# Side-chain requirements of a nanobody against a heavy-metal-associated domain

The starting design is a 123-residue nanobody (VHH) that lies across the β-strands of its target, a heavy-metal-associated domain-containing protein from Phycisphaerae. The target sequence may represent just one domain of that protein.

Target: MSTDVSKDQLVLIAIQGMHCHKCEIAITKALSAIPGVFEVEVDFNSGQASVLFDASRVQVSHLVAAVNDTGYQTTGFTQREAV

Starting design: DVQLVESGGGLVQAGGSLRLSCAASGFTISSYLMYWGRQAPGKGREWVSGIFAKSGRAYYASSVKGRFTISRDNAKNTLYLQMNNLKPEDTALYYCATDIKDLSLGGPLVEYWGQGTQVTVSS

Predicted structure:
């Protein structure tokens, strides 16, 4: 059973309009609450959220929706699979 | 502007060790998820290891976990990969990479990587 590669995926979500630490906290909280999300980092300087998740439990569309529900627009994402 | 330069590769016997470095410029690595990948001859690119920007939590492919350690020095804007107990199947071009939002294209993520450093492990 693989716990860190074959099922784990990383998504980077581009987020418009983050200007402060409060934005980071809100988005981090929304993403971290999703079952199957292992790690979340949000940085307003880069305008990105990095999310490590279990692709068998969570779809990227759910992660994007969670960001949008905080009131911030997503402008794209890039998903990487572990090999 | 954005540049990633890998170094530290070479020829090493199986069981040996190497430490790779990735000097970054044009951006601050402490705000970005950084990762190492590799490409063996005739194969596609493979994820090796990543490190989260704020927490510094490391993520590894199962094939290297326990043998490789990713780390960074934010003051030097440099990413590292310590490779121990190297095996012939670790032979590859190793590169560091990140994704950066490209504001000139309306904000899509663009993947950047360096030209890589060759690691060759002989039996």
């Amino acid at each position: 059973m693989s716990t860190d590669v074959s099922k784990d995926q990383l998504v980077l979500i581009a987020i418009q309009g983050m200007h402060c630490h409060k934005c980071e906290i809100a988005i981090t909280k929304a993403l971290s609450a999703i079952p199957g999300v292992f790690e979340v980092e949000v940085d307003f300087n880069s305008g990105q959220a990095s999310v490590l998740f279990d692709a068998s439990r969570v779809q990227v569309s759910h992660l994007v929706a969670a960001v949008n529900d905080t009131g911030y627009q997503t402008t794209g994402f890039t998903q990487r699979e572990a090999v | 502007d954005v540049q990633l330069v890998e170094s530290g590769g070479g020829l090493v016997q199986a069981g040996g060790s190497l430490r790779l470095s990735c000097a970054a410029s044009g951006f601050t690595i402490s705000s970005y998820l950084m990762y190492w990948g590799r490409q063996a001859p005739g194969k596609g690119r493979e994820w090796v290891s990543g490190i989260f920007a704020k927490s510094g939590r490391a993520y590894y492919a199962s094939s290297v976990k326990g043998r490789f350690t990713i780390s960074r020095d934010n003051a030097k804007n440099t990413l590292y990969l310590q490779m121990n107990n190297l095996k012939p199947e670790d032979t590859a071009l190793y590169y560091c990479a990140t994704d950066i939002k490209d504001l000139s294209l309306g904000g899509p993520l663009v993947e950047y990587w360096g030209q890589g450093t060759q690691v060759t492990v002989s039996s």

All structures and effects on binding described here are computed, so they are plausible estimates rather than measurements. Residues are numbered sequentially along each chain, not by an antibody scheme.

The binder's CDR2 faces an acidic patch, where its Lys54 pairs with target Glu24, its Arg57 pairs with target Glu39, and its residues 53 to 55 hydrogen-bond to target Glu41. CDR1 lies against the target loop bearing Ser46. CDR3 covers target Leu12 and Ala14 with Leu109 and offers Asp99 and Glu111 to target Arg80. Each step makes one or two swaps in the running best, which is initially this design.

## 1. Ser31Arg and Asp99Glu

Together, Ser31Arg and Asp99Glu are predicted to be harmful. Binder Ser31 makes a backbone hydrogen bond to target Ser46, while binder Asp99 touches target Leu12, bonds to target Gln48 and pairs with target Arg80. Both replacements are longer, but the variant cannot be placed reliably on the target, and neither can be blamed individually.

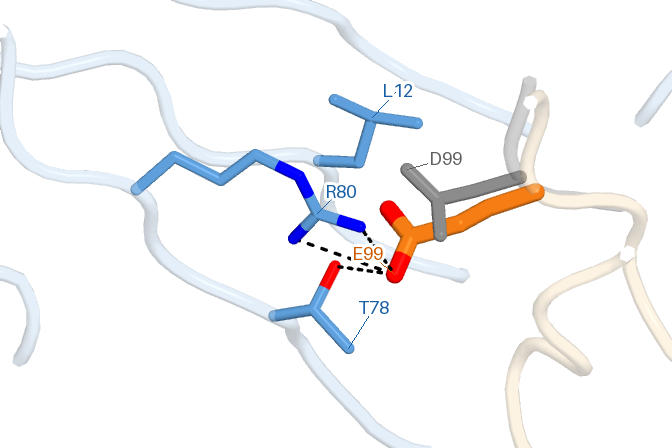
Asp99Glu beside target Leu12, Thr78 and Arg80, with the old side chain in gray, the new one in orange and target residues in blue. Dashes in these pictures mark polar contacts in a single prediction; the text goes by what most predictions agree on, which may be fewer bonds.

## 2. Phe52Gly and Ser55Lys

The CDR2 swaps Phe52Gly and Ser55Lys are predicted to be harmful. The binder's Phe52 ring rests on target Leu10, Glu39, Glu41 and Ser50, and its Ser55 hydrogen-bonds to target Glu41. No dependable complex emerges afterwards. Glycine may leave a cavity, or lysine may fit poorly despite its complementary charge.

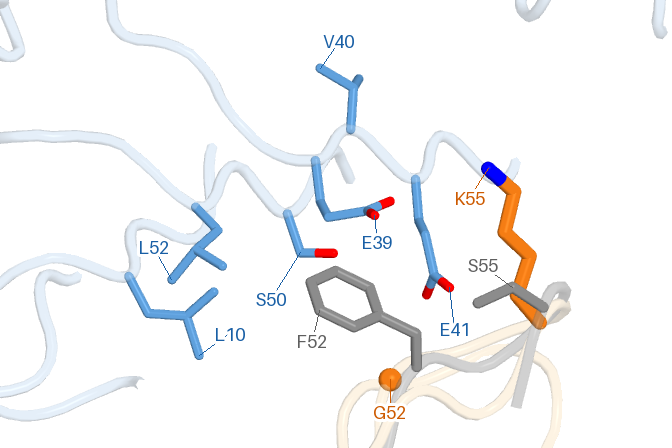
Phe52Gly and Ser55Lys with target Leu10, Glu39, Glu41 and Ser50.

## 3. Lys54Ile and Leu109Gln

Combining Lys54Ile with Leu109Gln is predicted to be harmful. The first swap removes the charge that pairs with target Glu24. The second puts a polar amide where leucine lies against target Leu12, Ala14, Gln48, Phe77 and Thr78. Either mismatch could matter, but the variant's position is too uncertain to yield contacts.

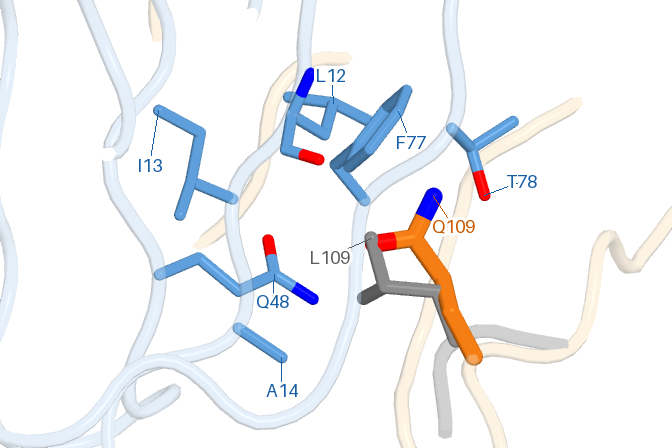
Leu109Gln, laid onto the earlier design's pose, with target Leu12, Ala14, Gln48 and Thr78.

## 4. Ala53Pro and Lys101Pro

This step introduces Ala53Pro and Lys101Pro and is predicted to be harmful. Binder Ala53 has a backbone hydrogen bond to target Glu41, and binder Lys101 lies on target Ala14 while bonding to the backbone of target Ile15. Proline restricts loop shape and has no backbone hydrogen to donate, though without a credible complex the cause stays open. The starting design remains the running best.

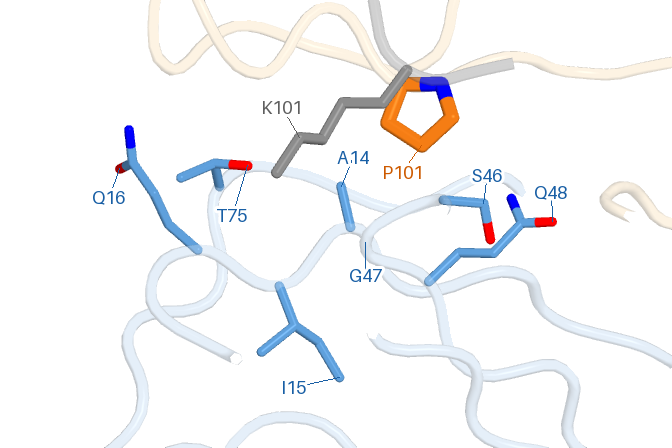
Lys101Pro near target Ala14, Ile15, Gln16 and Gln48.

## 5. Ser31His

The single swap Ser31His is predicted to be helpful. Histidine keeps the backbone hydrogen bond to target Ser46, adds a hydrogen bond to target Asp43, and settles against target Asp43 and Asn45. Its polar ring probably reaches a part of this polar surface that serine is too short to engage. His31 is carried forward.

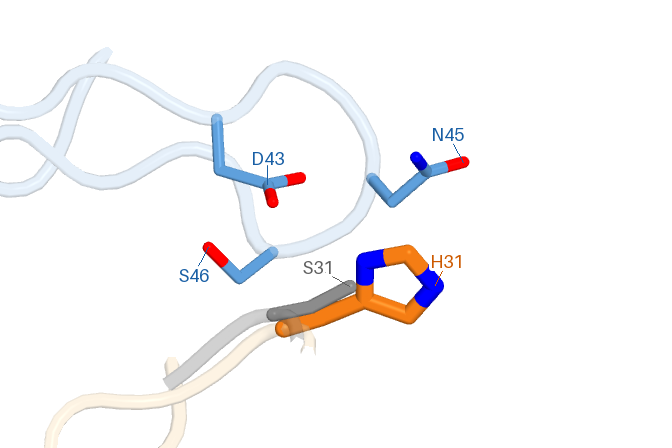
Ser31His beside target Asp43, Asn45 and Ser46.

## 6. Tyr32His and Lys54Arg

Tyr32His with Lys54Arg is predicted to be very harmful. In the running best, Tyr32 leans on target Ser46 and Gln48, while Lys54 runs past target Glu41 and Asp43 and bonds to target Glu24 and the backbone of target Val42. Although the swaps preserve a ring and a positive charge, the variant finds no convincing placement. Exact shape may matter at one or both sites.

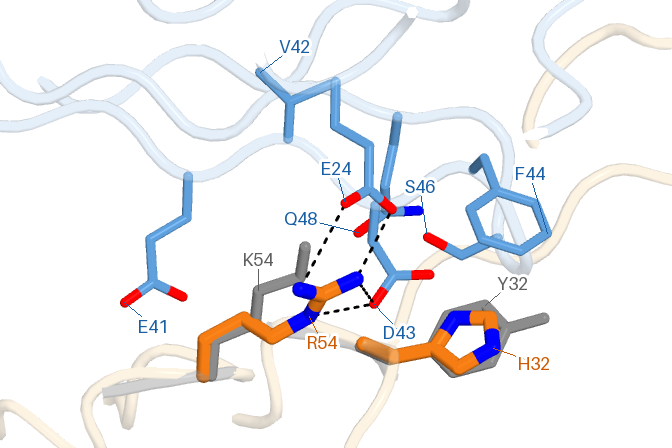
Lys54Arg and Tyr32His with target Glu24, Glu41, Asp43, Ser46 and Gln48.

## 7. Ala53Lys

On its own, Ala53Lys is predicted to be strongly harmful. A positive charge might seem suited to a residue whose backbone bonds to target Glu41, yet the modelled complex becomes unreliable. A likely inference is that this CDR2 position has too little room for a long side chain.

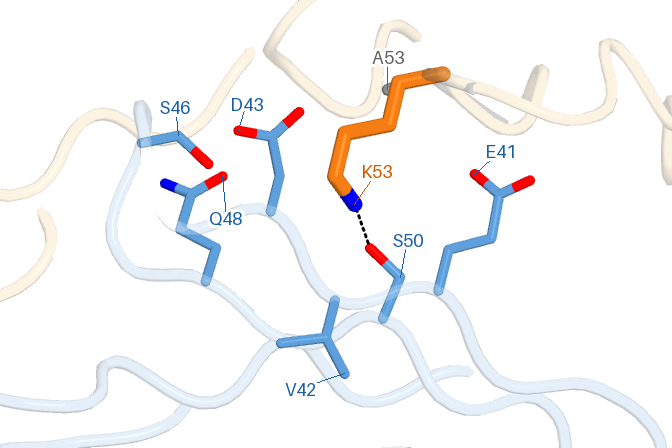
Ala53Lys among target Glu41, Asp43, Gln48 and Ser50.

## 8. Ser30Met and Ser55Thr

Ser30Met and Ser55Thr are predicted to be harmless, leaving the design about level. Binder Ser30 only grazes target Asp43, and methionine finds no lasting partner. Binder Thr55 retains the backbone hydrogen bond to target Glu41 but lacks serine's side-chain bond. With nothing gained, the running best keeps both serines.

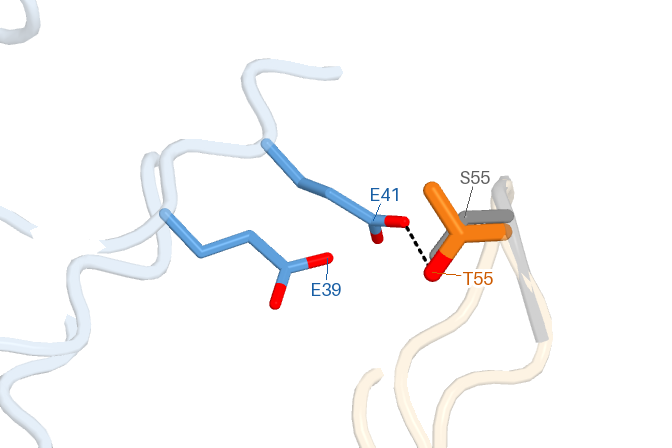
Ser55Thr next to target Glu39 and Glu41.

## 9. Leu109His

In CDR3, Leu109His is predicted to be very harmful. Leucine covers the hydrophobic patch around target Leu12 and Ala14, whereas the histidine variant has no well-defined docking position. A flat, polar ring is presumably a poor substitute for branched hydrocarbon on this surface.

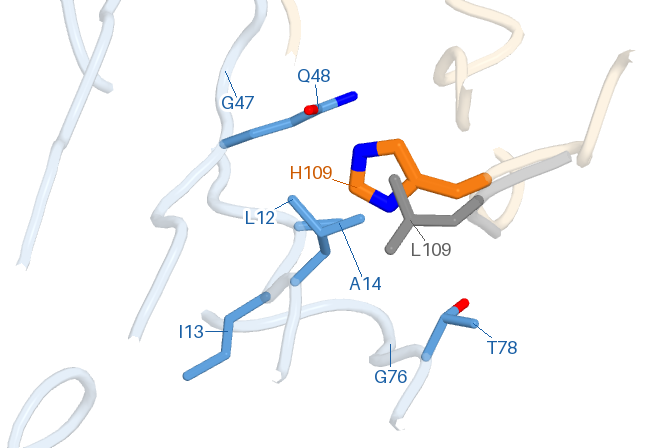
Leu109His, laid onto the earlier design's pose, with target Leu12, Ala14, Gln48 and Thr78.

## 10. His31Leu

The swap His31Leu is predicted to be severely harmful. Leucine offers similar bulk but cannot make histidine's side-chain hydrogen bond to target Asp43, and no trustworthy arrangement of the two proteins results. This suggests that the benefit of binder His31 depends on polarity as well as size.

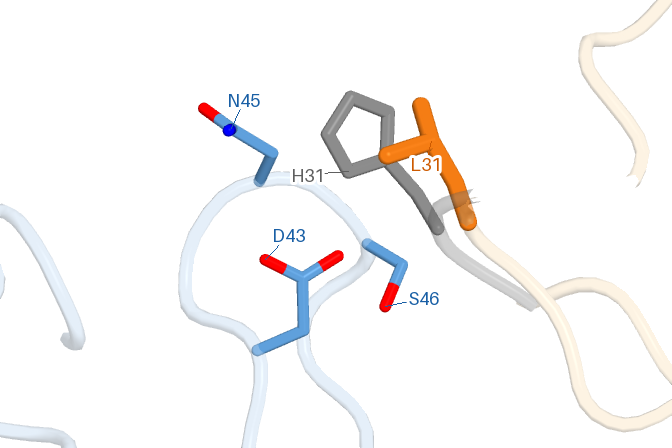
His31Leu beside target Asp43, Asn45 and Ser46.

## 11. His31Ser and Lys101Pro

Pairing the reversion His31Ser with Lys101Pro is predicted to be very harmful. The swaps remove the side chains that bond to target Asp43 and the backbone of target Ile15, and the binder's placement becomes uncertain. Since this variant differs from the starting design only by Pro101, the proline probably adds damage beyond the loss of histidine.

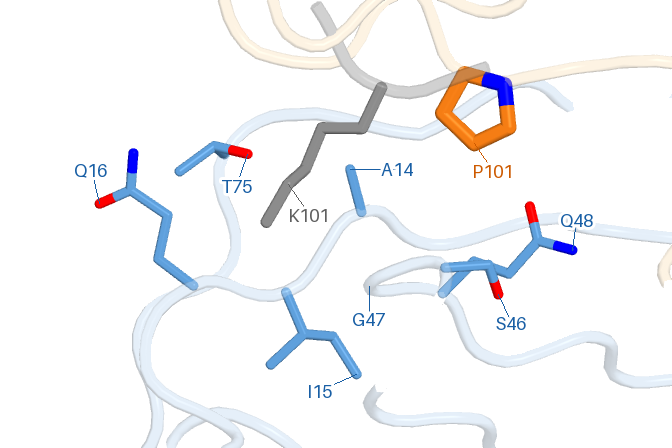
Lys101Pro with target Ala14, Ile15, Gln16 and Gln48.

## 12. Ala53Pro and Asp99Glu

Made together, Ala53Pro and Asp99Glu are predicted to be helpful. Binder Pro53 gives up the backbone hydrogen bond to target Glu41 and only brushes that residue and target Ser50. Binder Glu99 keeps aspartate's contacts with target Leu12, Gln48 and Arg80, and its longer side chain now touches and hydrogen-bonds to target Thr78. Binder Lys101 also gains a backbone bond to target Gln48.

Extra reach in CDR3 and a stiffer CDR2 are both plausible causes, and neither is isolated. Each swap appeared earlier in a harmful pair, so a poor joint result need not rule out its members. Both join His31 in the running best.

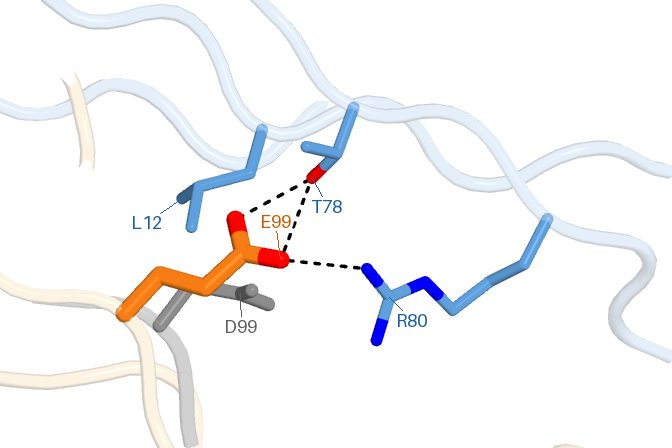
Asp99Glu with target Leu12, Thr78 and Arg80.

## 13. Phe52Met and Leu109Phe

The hydrophobic swaps Phe52Met and Leu109Phe are predicted to be harmful. Binder Met52 holds most of the ring's contacts but loses target Glu39. Binder Phe109 gains target Ile13 while leaving target Phe77 and Thr78. Backbone bonds from binder Lys101 to target Gln48 and from binder Gly107 to target Thr75 also disappear, hinting that CDR3 is displaced, although either swap could carry the cost.

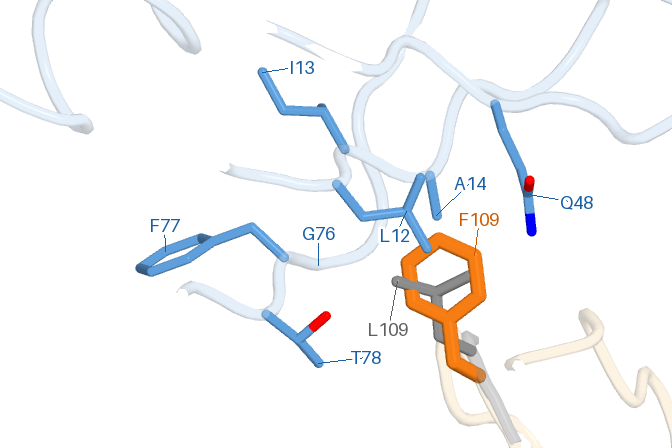
Leu109Phe among target Leu12, Ile13, Ala14, Phe77 and Thr78.

## 14. Leu109Gly

Leu109Gly is predicted to be highly harmful. Of leucine's broad footprint, only a faint touch on target Gln48 remains. Binder Tyr32 also loses contact with that residue, and binder Lys101 loses its bonds to target Ile15 and Gln48. A regained salt bridge from binder Glu111 to target Arg80 does not compensate. Leucine appears both to cover the hydrophobic patch and to support nearby contacts.

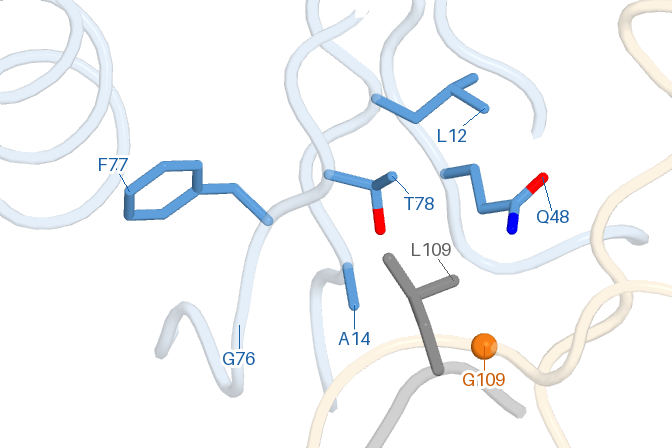
Leu109Gly with target Leu12, Ala14, Gln48 and Thr78.

## 15. Pro108His

The CDR3 swap Pro108His is predicted to be helpful. Proline scarcely reaches target Thr75, whereas histidine hydrogen-bonds to its backbone. Elsewhere, binder Lys54 gains a salt bridge with target Asp43, and binder Lys101 comes to rest on target Gln16. The new side chain probably helps by satisfying an accessible backbone group on the target strand. His108 enters the running best.

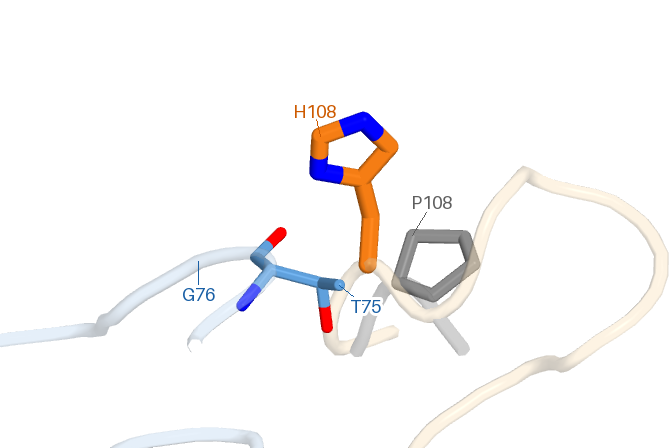
Pro108His beside target Thr75 and Gly76.

## 16. Tyr32His and Phe52Ile

A step combining Tyr32His and Phe52Ile is predicted to be very harmful. Binder His32 keeps target Ser46 but misses target Gln48, and binder Ile52 keeps target Leu10 and Glu41 but misses target Glu39 and Ser50. Among other shifts, binder Lys54 trades its salt bridge with target Asp43 for a bond to the backbone of target Val42. Both smaller side chains cover less surface, which may explain the decline.

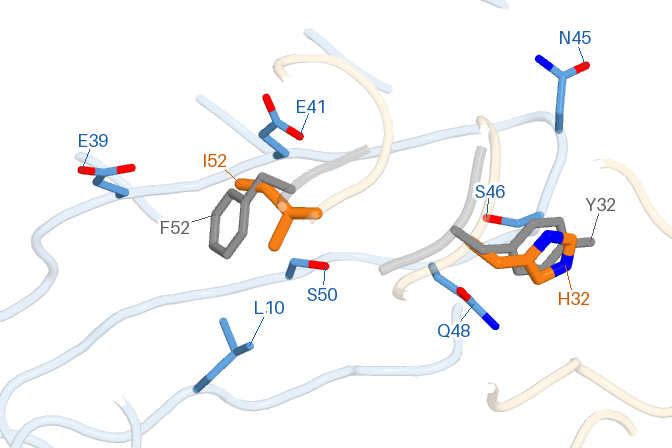
Phe52Ile and Tyr32His with target Leu10, Glu39, Glu41, Ser46, Gln48 and Ser50.

## 17. Tyr32His

Taken alone, Tyr32His is predicted to be harmful. The smaller ring again touches target Ser46 without reaching target Gln48, and binder Lys101 loses its backbone bond to the same glutamine. Binder Gly107 gains a backbone bond to target Gln16, apparently too little to offset these losses. The milder result suggests that Ile52 added to the harm in step 16.

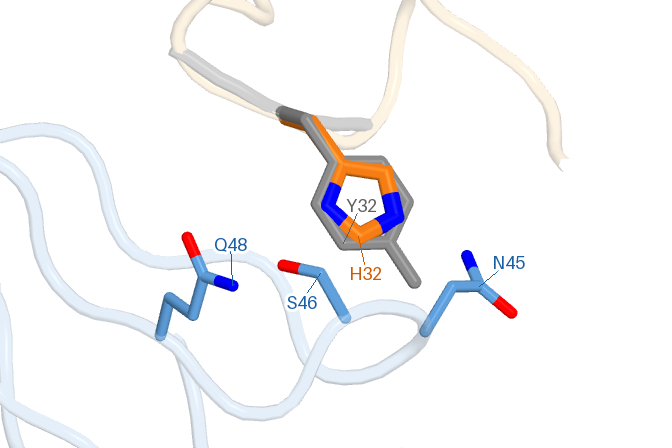
Tyr32His near target Asn45, Ser46 and Gln48.

## 18. Phe52His

In CDR2, Phe52His is predicted to be strongly harmful. Histidine still meets target Glu41 and Ser50 but no longer target Leu10 or Glu39, and binder Lys54 loses its salt bridge with target Asp43. Methionine, isoleucine and histidine all miss target Glu39, so the site seems to need the broad, nonpolar face of phenylalanine.

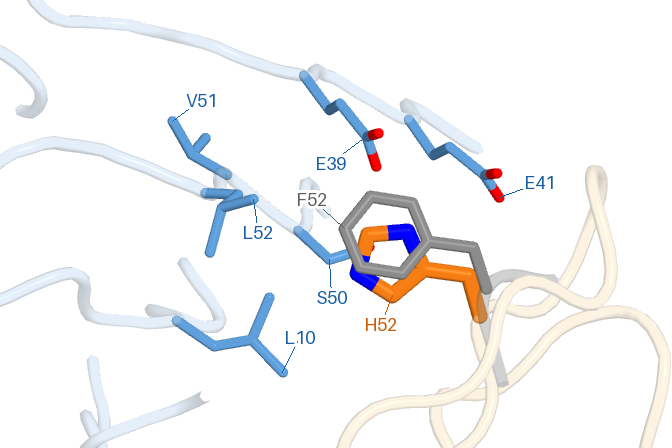
Phe52His with target Leu10, Glu39, Glu41 and Ser50.

## 19. Tyr32His and Glu111Leu

Tyr32His together with Glu111Leu is predicted to be helpful. Binder His32 once more retains only target Ser46. Binder Glu111 has no stable target partner by this stage, and its replacement just skims target Arg80. Around them, binder Tyr35 shifts its packing from target Arg80 to target Leu10, and binder Tyr59 and Ala61 reach target Val83. Binder Phe52 leaves target Leu10, and binder Trp47 leaves target Ala82.

Because Tyr32His alone is harmful in the same background, the gain points to Leu111. Its slight direct contact does not explain the benefit, which may arise from a small reseating of the binder. Both swaps are kept.

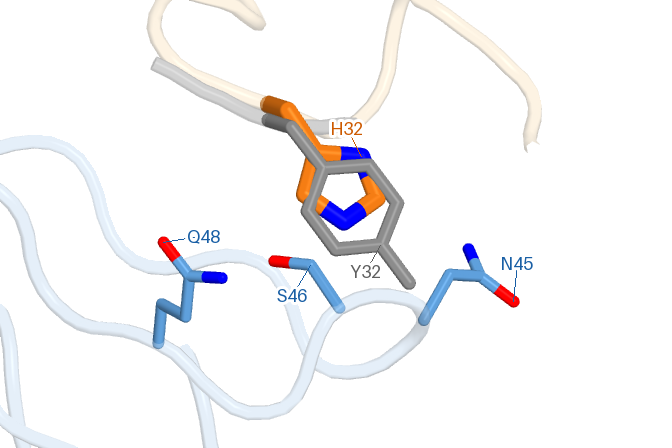
Tyr32His beside target Asn45, Ser46 and Gln48.

## The final design and what the target favors

The design from step 19 is the best overall and is predicted to be far better than the start, with a confidently modelled interface. It carries Ser31His, Tyr32His, Ala53Pro, Asp99Glu, Pro108His and Glu111Leu.

Final design: DVQLVESGGGLVQAGGSLRLSCAASGFTISHHLMYWGRQAPGKGREWVSGIFPKSGRAYYASSVKGRFTISRDNAKNTLYLQMNNLKPEDTALYYCATEIKDLSLGGHLVLYWGQGTQVTVSS

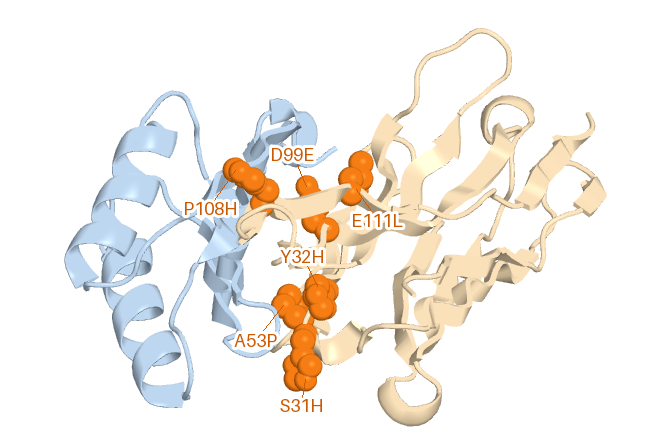
The whole final complex, with the target in pale blue, the binder in pale orange and side chains that differ from the start as orange spheres.

The predictions favor two nonpolar anchors on the binder: Phe52 across target Glu39, Glu41 and Ser50, and Leu109 over target Leu12 and Ala14. At the acidic patch, the favored design retains Lys54 for target Glu24 and Asp43, Ser55 for target Glu41, and Arg57 for target Glu39, although none of these is varied alone.

Around the anchors, the predictions favor polar side chains long enough to reach a partner. Binder His31 bonds to target Asp43, binder Glu99 to target Thr78 and Arg80, and binder Lys101 and His108 to the target backbone at Ile15 and Thr75, respectively. Binder position 53 suits a compact alanine or proline. Leucine is preferred to glutamate at binder position 111, at least alongside His32, which is no improvement by itself.

The binder changes most clearly disfavored are histidine at 52, histidine or glycine at 109, leucine at 31, lysine at 53 and probably proline at 101. In these predictions, matching charge or bulk is not enough: the target favors a binder that keeps its nonpolar anchors intact and adds well-placed hydrogen bonds around them.